# Designing a nanobody against sulfite reductase

Our target is sulfite reductase from Hyphomicrobiaceae, possibly a single domain of it: MPNIITANLLRTGDVVYFAGLNNWVREIGDATVAKDKDELSELEKTAQRDVESQRVISVYAMDVELVDGRPEPRSVRERIRAALGPSV

We start from this nanobody, numbered sequentially along its chain: QVQLVETGGGLVQAGGSLRLSCAASGNISDFLSMGWYRQAPGKQRELVAAIERGGIKYYADSVQGRFTISRDNAKNAVYLQMNSLTPEDTAVYFCNATSPARDGDGGPYNYWGQGTQVTVSS

The predicted pose of the binder on its target:
Amino acid sequence: MPNIITANLLRTGDVVYFAGLNNWVREIGDATVAKDKDELSELEKTAQRDVESQRVISVYAMDVELVDGRPEPRSVRERIRAALGPSV
Amino acid sequence: QVQLVETGGGLVQAGGSLRLSCAASGNISDFLSMGWYRQAPGKQRELVAAIERGGIKYYADSVQGRFTISRDNAKNAVYLQMNSLTPEDTAVYFCNATSPARDGDGGPYNYWGQGTQVTVSS
Repeated sequence: MPNIITANLLRTGDVVYFAGLNNWVREIGDATVAKDKDELSELEKTAQRDVESQRVISVYAMDVELVDGRPEPRSVRERIRAALGPSV
Repeated sequence: QVQLVETGGGLVQAGGSLRLSCAASGNISDFLSMGWYRQAPGKQRELVAAIERGGIKYYADSVQGRFTISRDNAKNAVYLQMNSLTPEDTAVYFCNATSPARDGDGGPYNYWGQGTQVTVSS
């Protein structure tokens, strides 16, 4: 059950993906993947520090699929959100 | 499909006040957050204020103490009270909302309104 952590950058409202403390990326394929619930719990703890520092808002874990070792969205909504637009 | 509609923009003299409203077609109690961002010509969109589902509020430093964000779940709306306006506040103000993923629903959305113009004259 691979997961990644996604959020919105507080300053701009842009969709971003967790790749380490203070390291939120715009490309879903560059996100850090948690392969099981123990890894996800550790990623969530680390990401929470960036929530507490007001870097990001709306943090949650999302299911992904791995294609050539890179995370890709499983759902239509996450594919739309990952494409990043000014509206919708 | 959530739609966000901003109202309350306009022209105001420096020192004046405006109240922006953002009405949503969906139930705002289900959103992870709602907020206001603004964009002046030639500048990047920037935070004005945001409010999380749990009630925690965030403000840009430039508006702290002058602007207040609030939610009214009964009216399904988010508001921005803007006081002590200056010409530096002139921008298009966008309402933003993020909803979570739901089971069987393709995933979460990041919604944006079309924006409302605020112009502050000296």

All the structures and effects that follow come from computation, with no experimental measurement.

## 1. Leu32→Tyr and Pro108→Gln

We begin with two nanobody residues that rest on the target's Tyr60: Pro108 in CDR3, and Leu32 in CDR1, which also touches target Ser58. With glutamine and tyrosine in their places, computed binding goes down sharply, so the start remains our working design. No reliable complex emerges. Perhaps the larger side chains crowd Tyr60, but we cannot blame either alone.

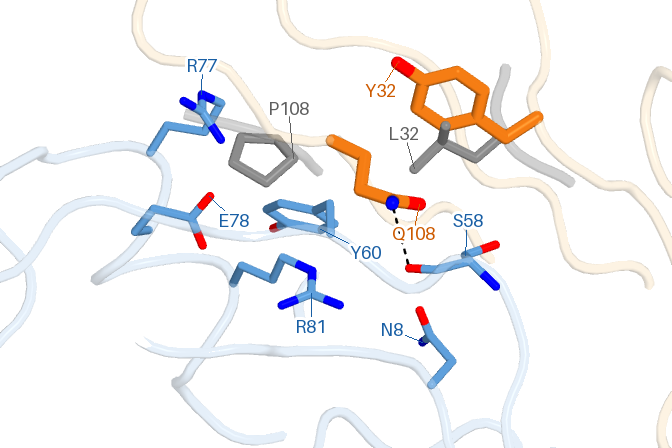
Leu32→Tyr and Pro108→Gln near target Ser58 and Tyr60, with old side chains gray, new ones orange and target residues blue. In every panel, a dashed line is a polar contact in that particular model; the text goes by what most predictions agree on, which may be fewer bonds.

## 2. Ala101→Pro and Asp105→Gly

In CDR3, Ala101 has no steady partner, while Asp105 forms a salt bridge with target Arg77. This pair is predicted to boost binding, and we keep it. Pro101 now lies against target Tyr60, and Gly105 just grazes target Glu78. The new packing, or a reshaped loop, may outweigh the lost bridge.

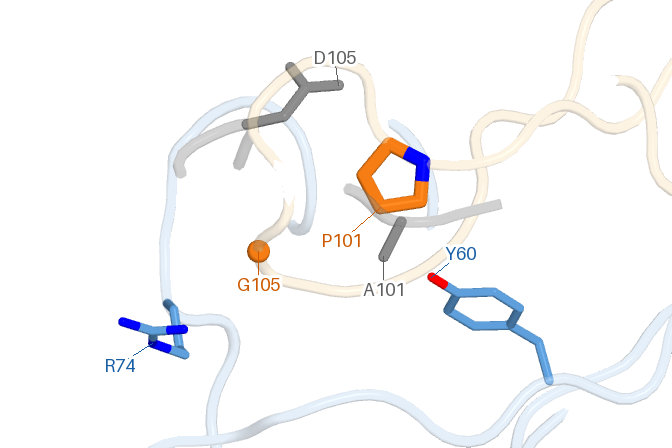
Ala101→Pro and Asp105→Gly, with target Tyr60 and Arg74.

## 3. Gly54→Asp and Thr98→Val

Gly54 in CDR2 makes no lasting contact. Thr98 in CDR3 hydrogen-bonds to the target's Asn8 and touches its Ser58. Predicted affinity rises, and both mutations join the working design. Valine swaps a hydroxyl for a methyl, keeping the Ser58 contact without the hydrogen bond, while Asp54 finds no partner. These contacts don't explain the gain.

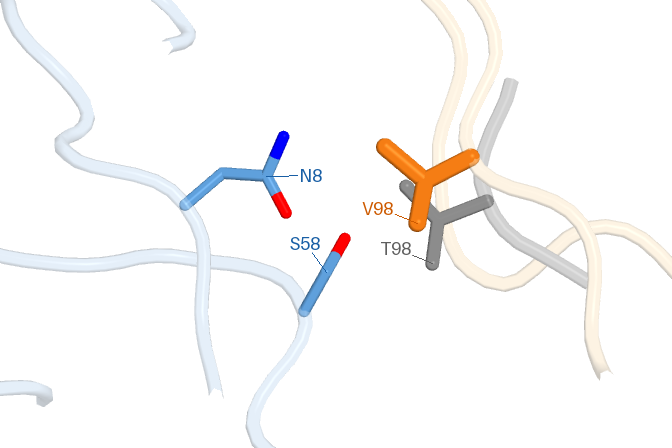
Thr98→Val beside target Asn8 and Ser58.

## 4. Gly105→Ser and Pro108→Asn

By now Gly105 brushes target Ser75, and Pro108 sits against target Thr6 and Tyr60. This variant is predicted to be very damaging, so we drop it. Ser105 holds nothing. Asn108 keeps Thr6 and hydrogen-bonds to target Asn8, but both it and the nanobody's Pro101 lose Tyr60. That aromatic packing seems worth more than the added bond.

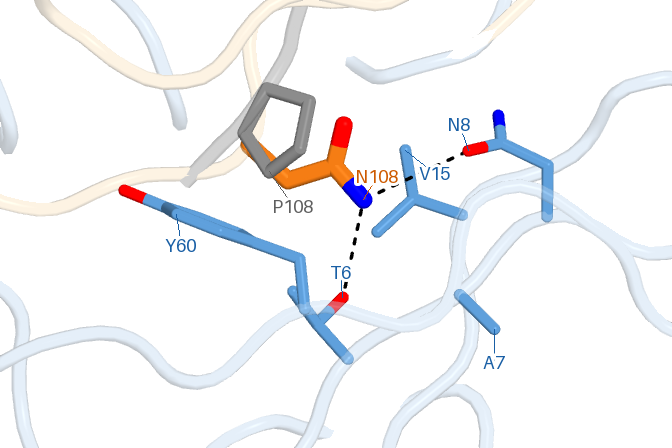
Pro108→Asn among target Thr6, Asn8 and Tyr60.

## 5. Tyr109→Leu and Asn110→His

Further along CDR3, Tyr109 currently has no steady contact. Asn110 hydrogen-bonds to the target's Asn8 and Gly13 backbone, and touches its Val15. Predicted affinity falls steeply, and we keep neither mutation. The model cannot place this variant with confidence. Histidine may fit asparagine's polar site poorly, though leucine could contribute too.

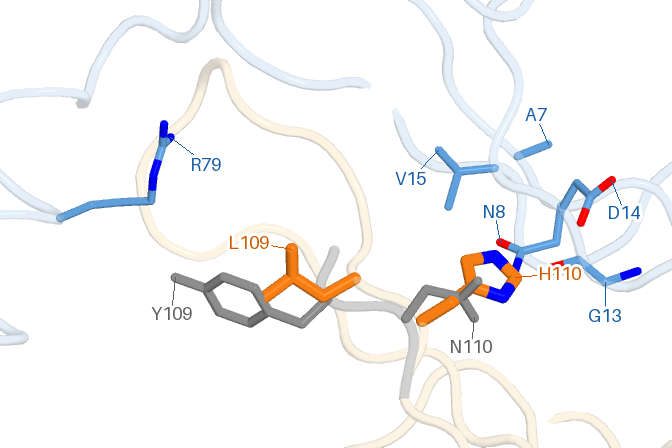
Tyr109→Leu and Asn110→His laid onto the earlier pose, with target Asn8, Gly13 and Val15.

## 6. Leu32→Ile and Arg102→His

Leu32 still lies on target Ser58 and Tyr60, while Arg102 in CDR3 has no stable partner. Computed binding goes down, and the working design stands. Ile32 reaches only Ser58, and His102 stays unengaged. We might suspect the lost Tyr60 contact, but two things have changed at once.

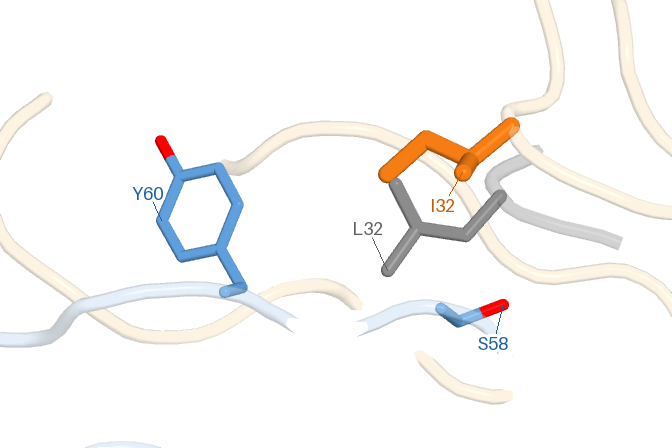
Leu32→Ile beside target Ser58 and Tyr60.

## 7. Leu32→Ile

What happens if we change only that leucine on target Ser58 and Tyr60? This too is predicted to diminish binding, so leucine stays. Notice that isoleucine here touches both residues, so losing Tyr60 cannot be the whole story. Branching closer to the backbone probably gives a poorer fit.

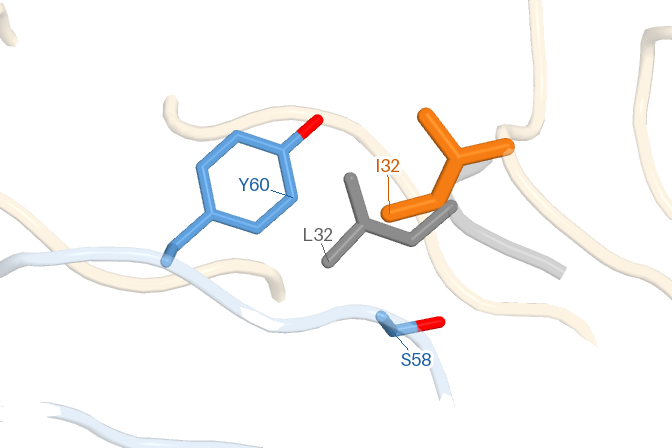
Leu32→Ile alone, with target Ser58 and Tyr60.

## 8. Leu32→Gln and Pro101→Ser

Now we put polar side chains at two nanobody positions that lean on target Tyr60. Computed binding goes far down, and we discard the variant. There is no trustworthy pose to inspect, but a plausible reason is that the tyrosine ring prefers nonpolar neighbors.

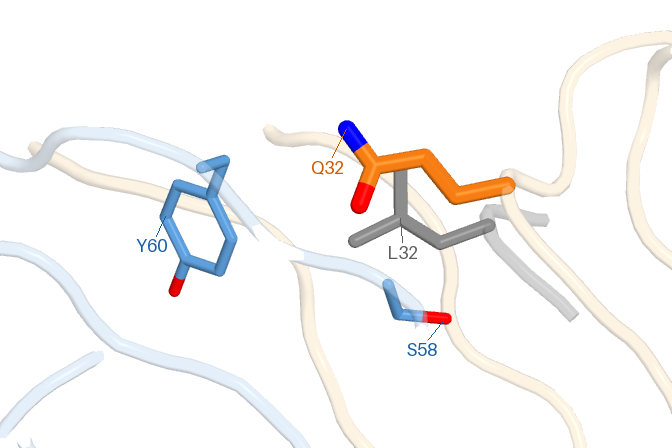
Leu32→Gln next to target Ser58 and Tyr60.

## 9. Asp103→Lys

Here we reverse the charge of a CDR3 residue with no steady target contact. Predicted affinity falls, so aspartate remains. Lysine finds no partner either, which leaves the loss unexplained.

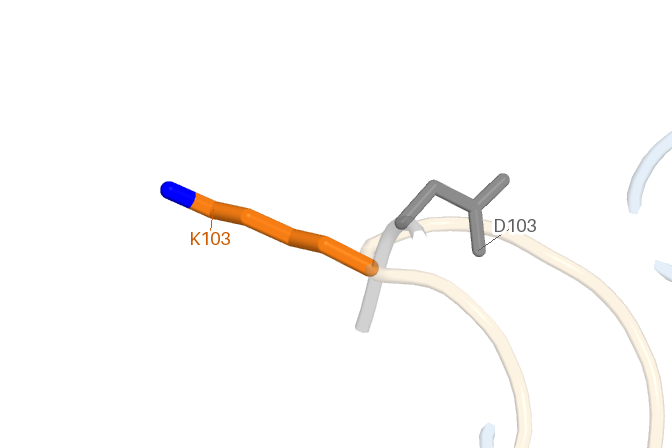
Asp103→Lys, with no target residue close enough to draw.

## 10. Ser99→Arg

Ser99 is another CDR3 residue without a regular partner. Arginine here is predicted to be advantageous, and we carry it forward. Yet it makes no steady contact, and the nanobody's Asn110 loses its bond to target Gly13. The benefit may be indirect, perhaps through loop shape.

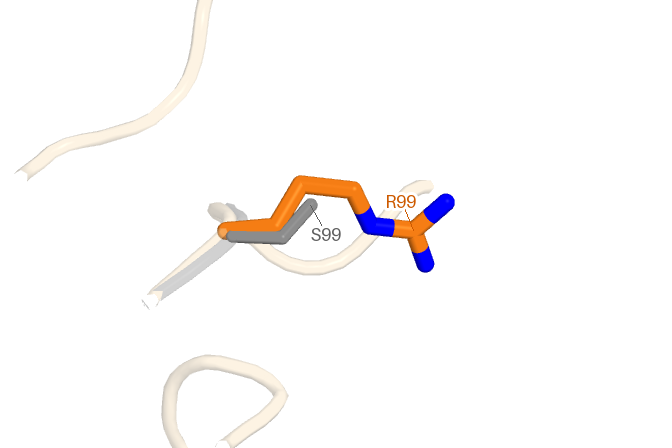
Ser99→Arg, with no target residue within drawing distance.

## 11. Gly107→His and Tyr109→Asp

In CDR3, the Gly107 backbone hydrogen-bonds to target Arg77 and Glu78, and Tyr109 now rests on Arg77. Computed binding goes up, giving us a new working design.

His107 nestles against the target's Tyr17, Met62 and Glu78, hydrogen-bonds to Tyr17, and makes a backbone bond to target Arg81. Asp109 forms a salt bridge with that same arginine. Elsewhere in the loop, Asp103 pairs with target Arg74, despite nearing the like-charged Glu78, and the Gly104 backbone bonds to target Tyr60. Together, the mutations appear to seat CDR3 across a broader surface.

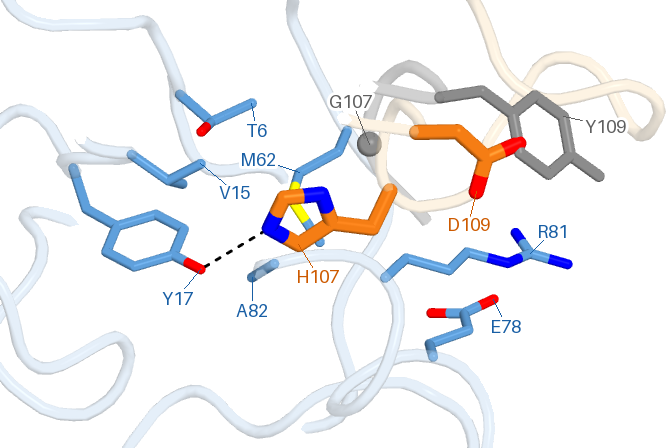
Gly107→His and Tyr109→Asp, with target Tyr17, Met62, Glu78 and Arg81.

## 12. His107→Tyr and Asp109→His

We change the same two positions, which hold target Tyr17, Met62, Glu78 and Arg81. The variant is predicted to diminish binding greatly, and we set it aside. Tyr107 touches only target Tyr17 and Pro73, His109 has no steady partner, and the bonds from the nanobody's Asp103 and Gly104 disappear. New packing by its Val98 and Pro100 apparently cannot replace that polar network.

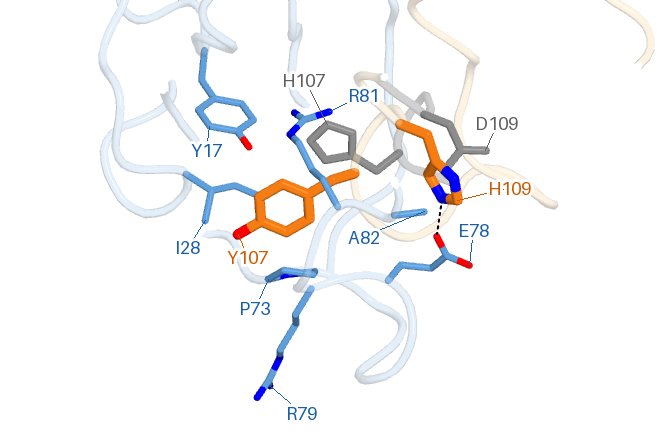
His107→Tyr and Asp109→His, with target Tyr17, Pro73 and Arg81.

## 13. Gly105→Arg and Asp109→Phe

Gly105 now shares a backbone hydrogen bond with target Asp63, while Asp109 pairs with target Arg81. Predicted affinity rises, and we adopt both mutations. Arg105 keeps the backbone bond and adds packing and a salt bridge to Asp63. Phe109 lies against Arg81, and the nanobody's Pro100 gains target Tyr60. Aromatic rings often pack well on arginine, so the loop may be trading one salt bridge for another while burying more surface.

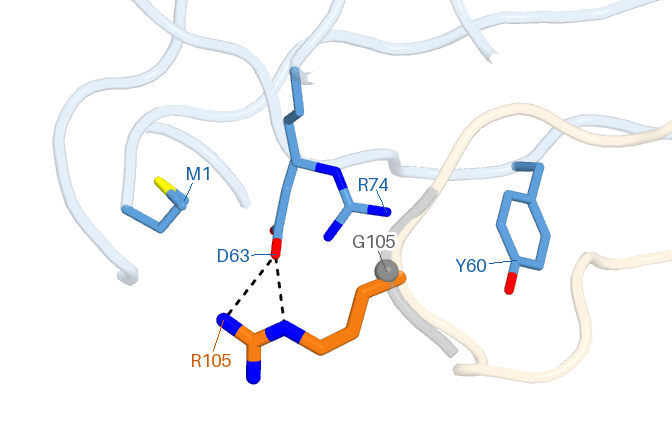
Gly105→Arg near target Asp63, Tyr60 and Arg74.

## 14. Tyr58→Ser and Arg105→Lys

The nanobody's Tyr58, in CDR2, covers target Leu10, Gln54 and Ile57, while Arg105 grips target Asp63. Replacing both is predicted to be severely damaging, so the working design is unchanged. No dependable complex is found. Lysine preserves the charge, which makes the missing aromatic ring a tempting explanation, but neither mutation is tested alone.

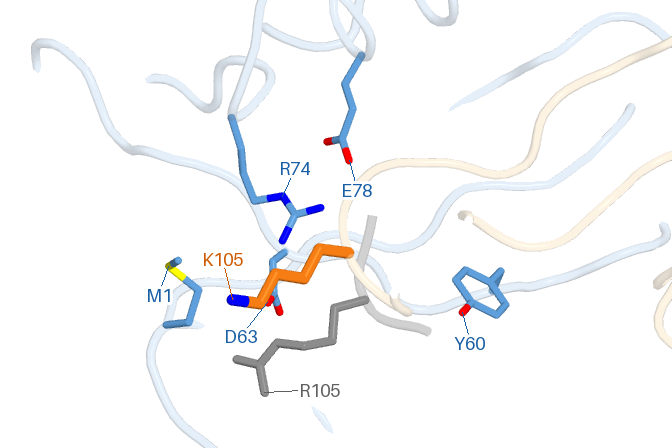
Arg105→Lys laid onto the earlier pose, near target Asp63 and Arg74.

## 15. Ser33→Glu and Phe109→Leu

Ser33 in CDR1 hydrogen-bonds to target Ser58, and Phe109 leans on target Arg81. Predicted affinity falls a long way, and we leave this pair behind. The binding pose is uncertain. Glutamate may be too large and charged for serine's site, and leucine lacks a flat face for the arginine.

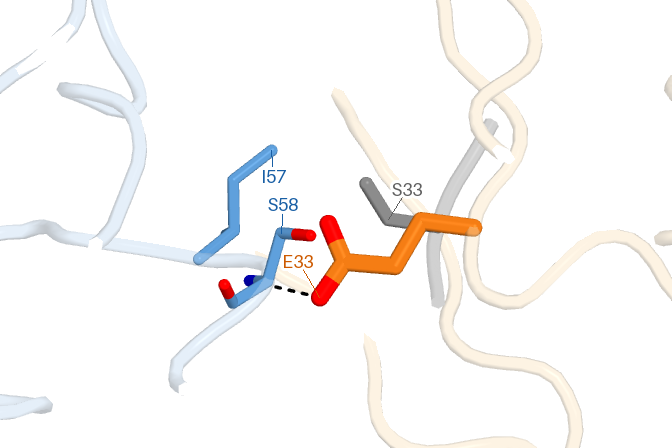
Ser33→Glu beside target Ile57 and Ser58.

## 16. His107→Gly and Phe109→Tyr

His107 spans target Tyr17, Met62, Glu78, Arg81 and Ala82, with Phe109 also on Arg81. When we restore both starting residues, computed binding goes down, so we keep histidine and phenylalanine. Gly107 offers only backbone bonds to target Arg77 and Glu78, Tyr109 moves to Arg77, and the nanobody's Asp103 loses its salt bridge. Leaving the Tyr17 and Met62 patch bare probably contributes.

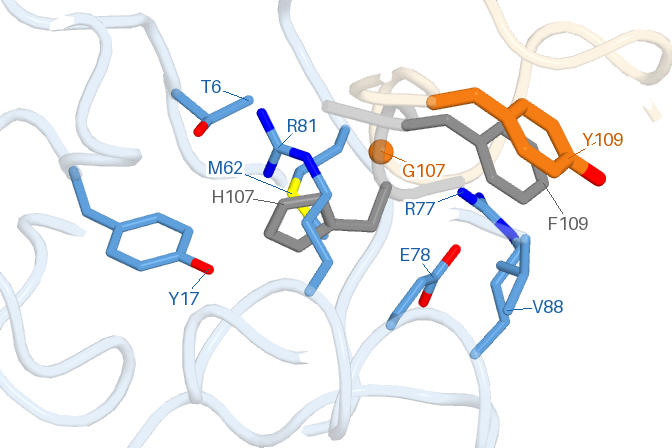
His107→Gly and Phe109→Tyr, with target Tyr17, Met62, Arg77 and Arg81.

## 17. His107→Phe

His107 both covers that patch and hydrogen-bonds to target Tyr17. Phenylalanine in its place is predicted to diminish binding sharply, so histidine stays. The packing partners and backbone bonds survive, and the nanobody's Gly106 gains a bond to target Tyr60. However, the Tyr17 hydrogen bond goes, as does the bridge from Asp103 to target Arg74. This site seems to need a ring that can also hydrogen-bond.

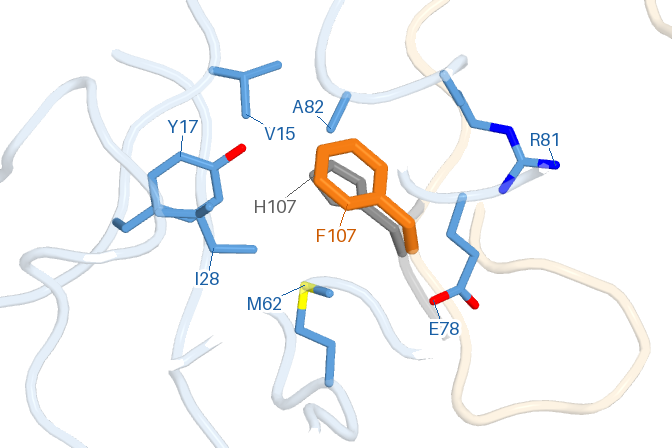
His107→Phe among target Tyr17, Met62, Glu78 and Arg81.

## What this target wants from a binder

Our best design is variant 13: QVQLVETGGGLVQAGGSLRLSCAASGNISDFLSMGWYRQAPGKQRELVAAIERDGIKYYADSVQGRFTISRDNAKNAVYLQMNSLTPEDTAVYFCNAVRPPRDGRGHPFNYWGQGTQVTVSS

It carries Gly54→Asp, Thr98→Val, Ser99→Arg, Ala101→Pro, Asp105→Arg, Gly107→His and Tyr109→Phe. Its predicted binding is far better than the start's, and its interface is modelled with confidence.

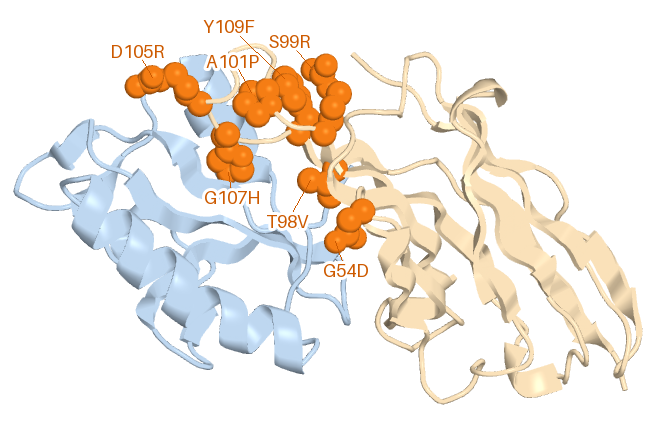
The final complex, with the target pale blue, the nanobody pale orange and mutated side chains as orange spheres.

So what do the predictions favor? They keep the original footing, where the nanobody's framework residues Tyr37, Arg45, Leu47 and Trp112, never varied here, hold the target from Leu10 to Asp14. Nearby, they favor a nanobody with aromatic Tyr58 and small hydrogen-bonding side chains at Ser33 and Asn110. Around target Tyr60, they favor compact nonpolar packing from Leu32, Pro100, Pro101 and Pro108.

In CDR3, they favor His107 bonding to target Tyr17, Arg105 facing target Asp63, Asp103 facing target Arg74, and Phe109 against target Arg81. Arg99 helps for reasons we cannot see. Single mutations support Leu32, Arg99, Asp103 and His107, while the other tested preferences rest on pairs.

The predictions steer us away from reshaping Leu32, putting polar side chains at Pro101 or Pro108, reversing the charge of Asp103, and exchanging His107 for a ring that packs but loses the hydrogen bond to target Tyr17.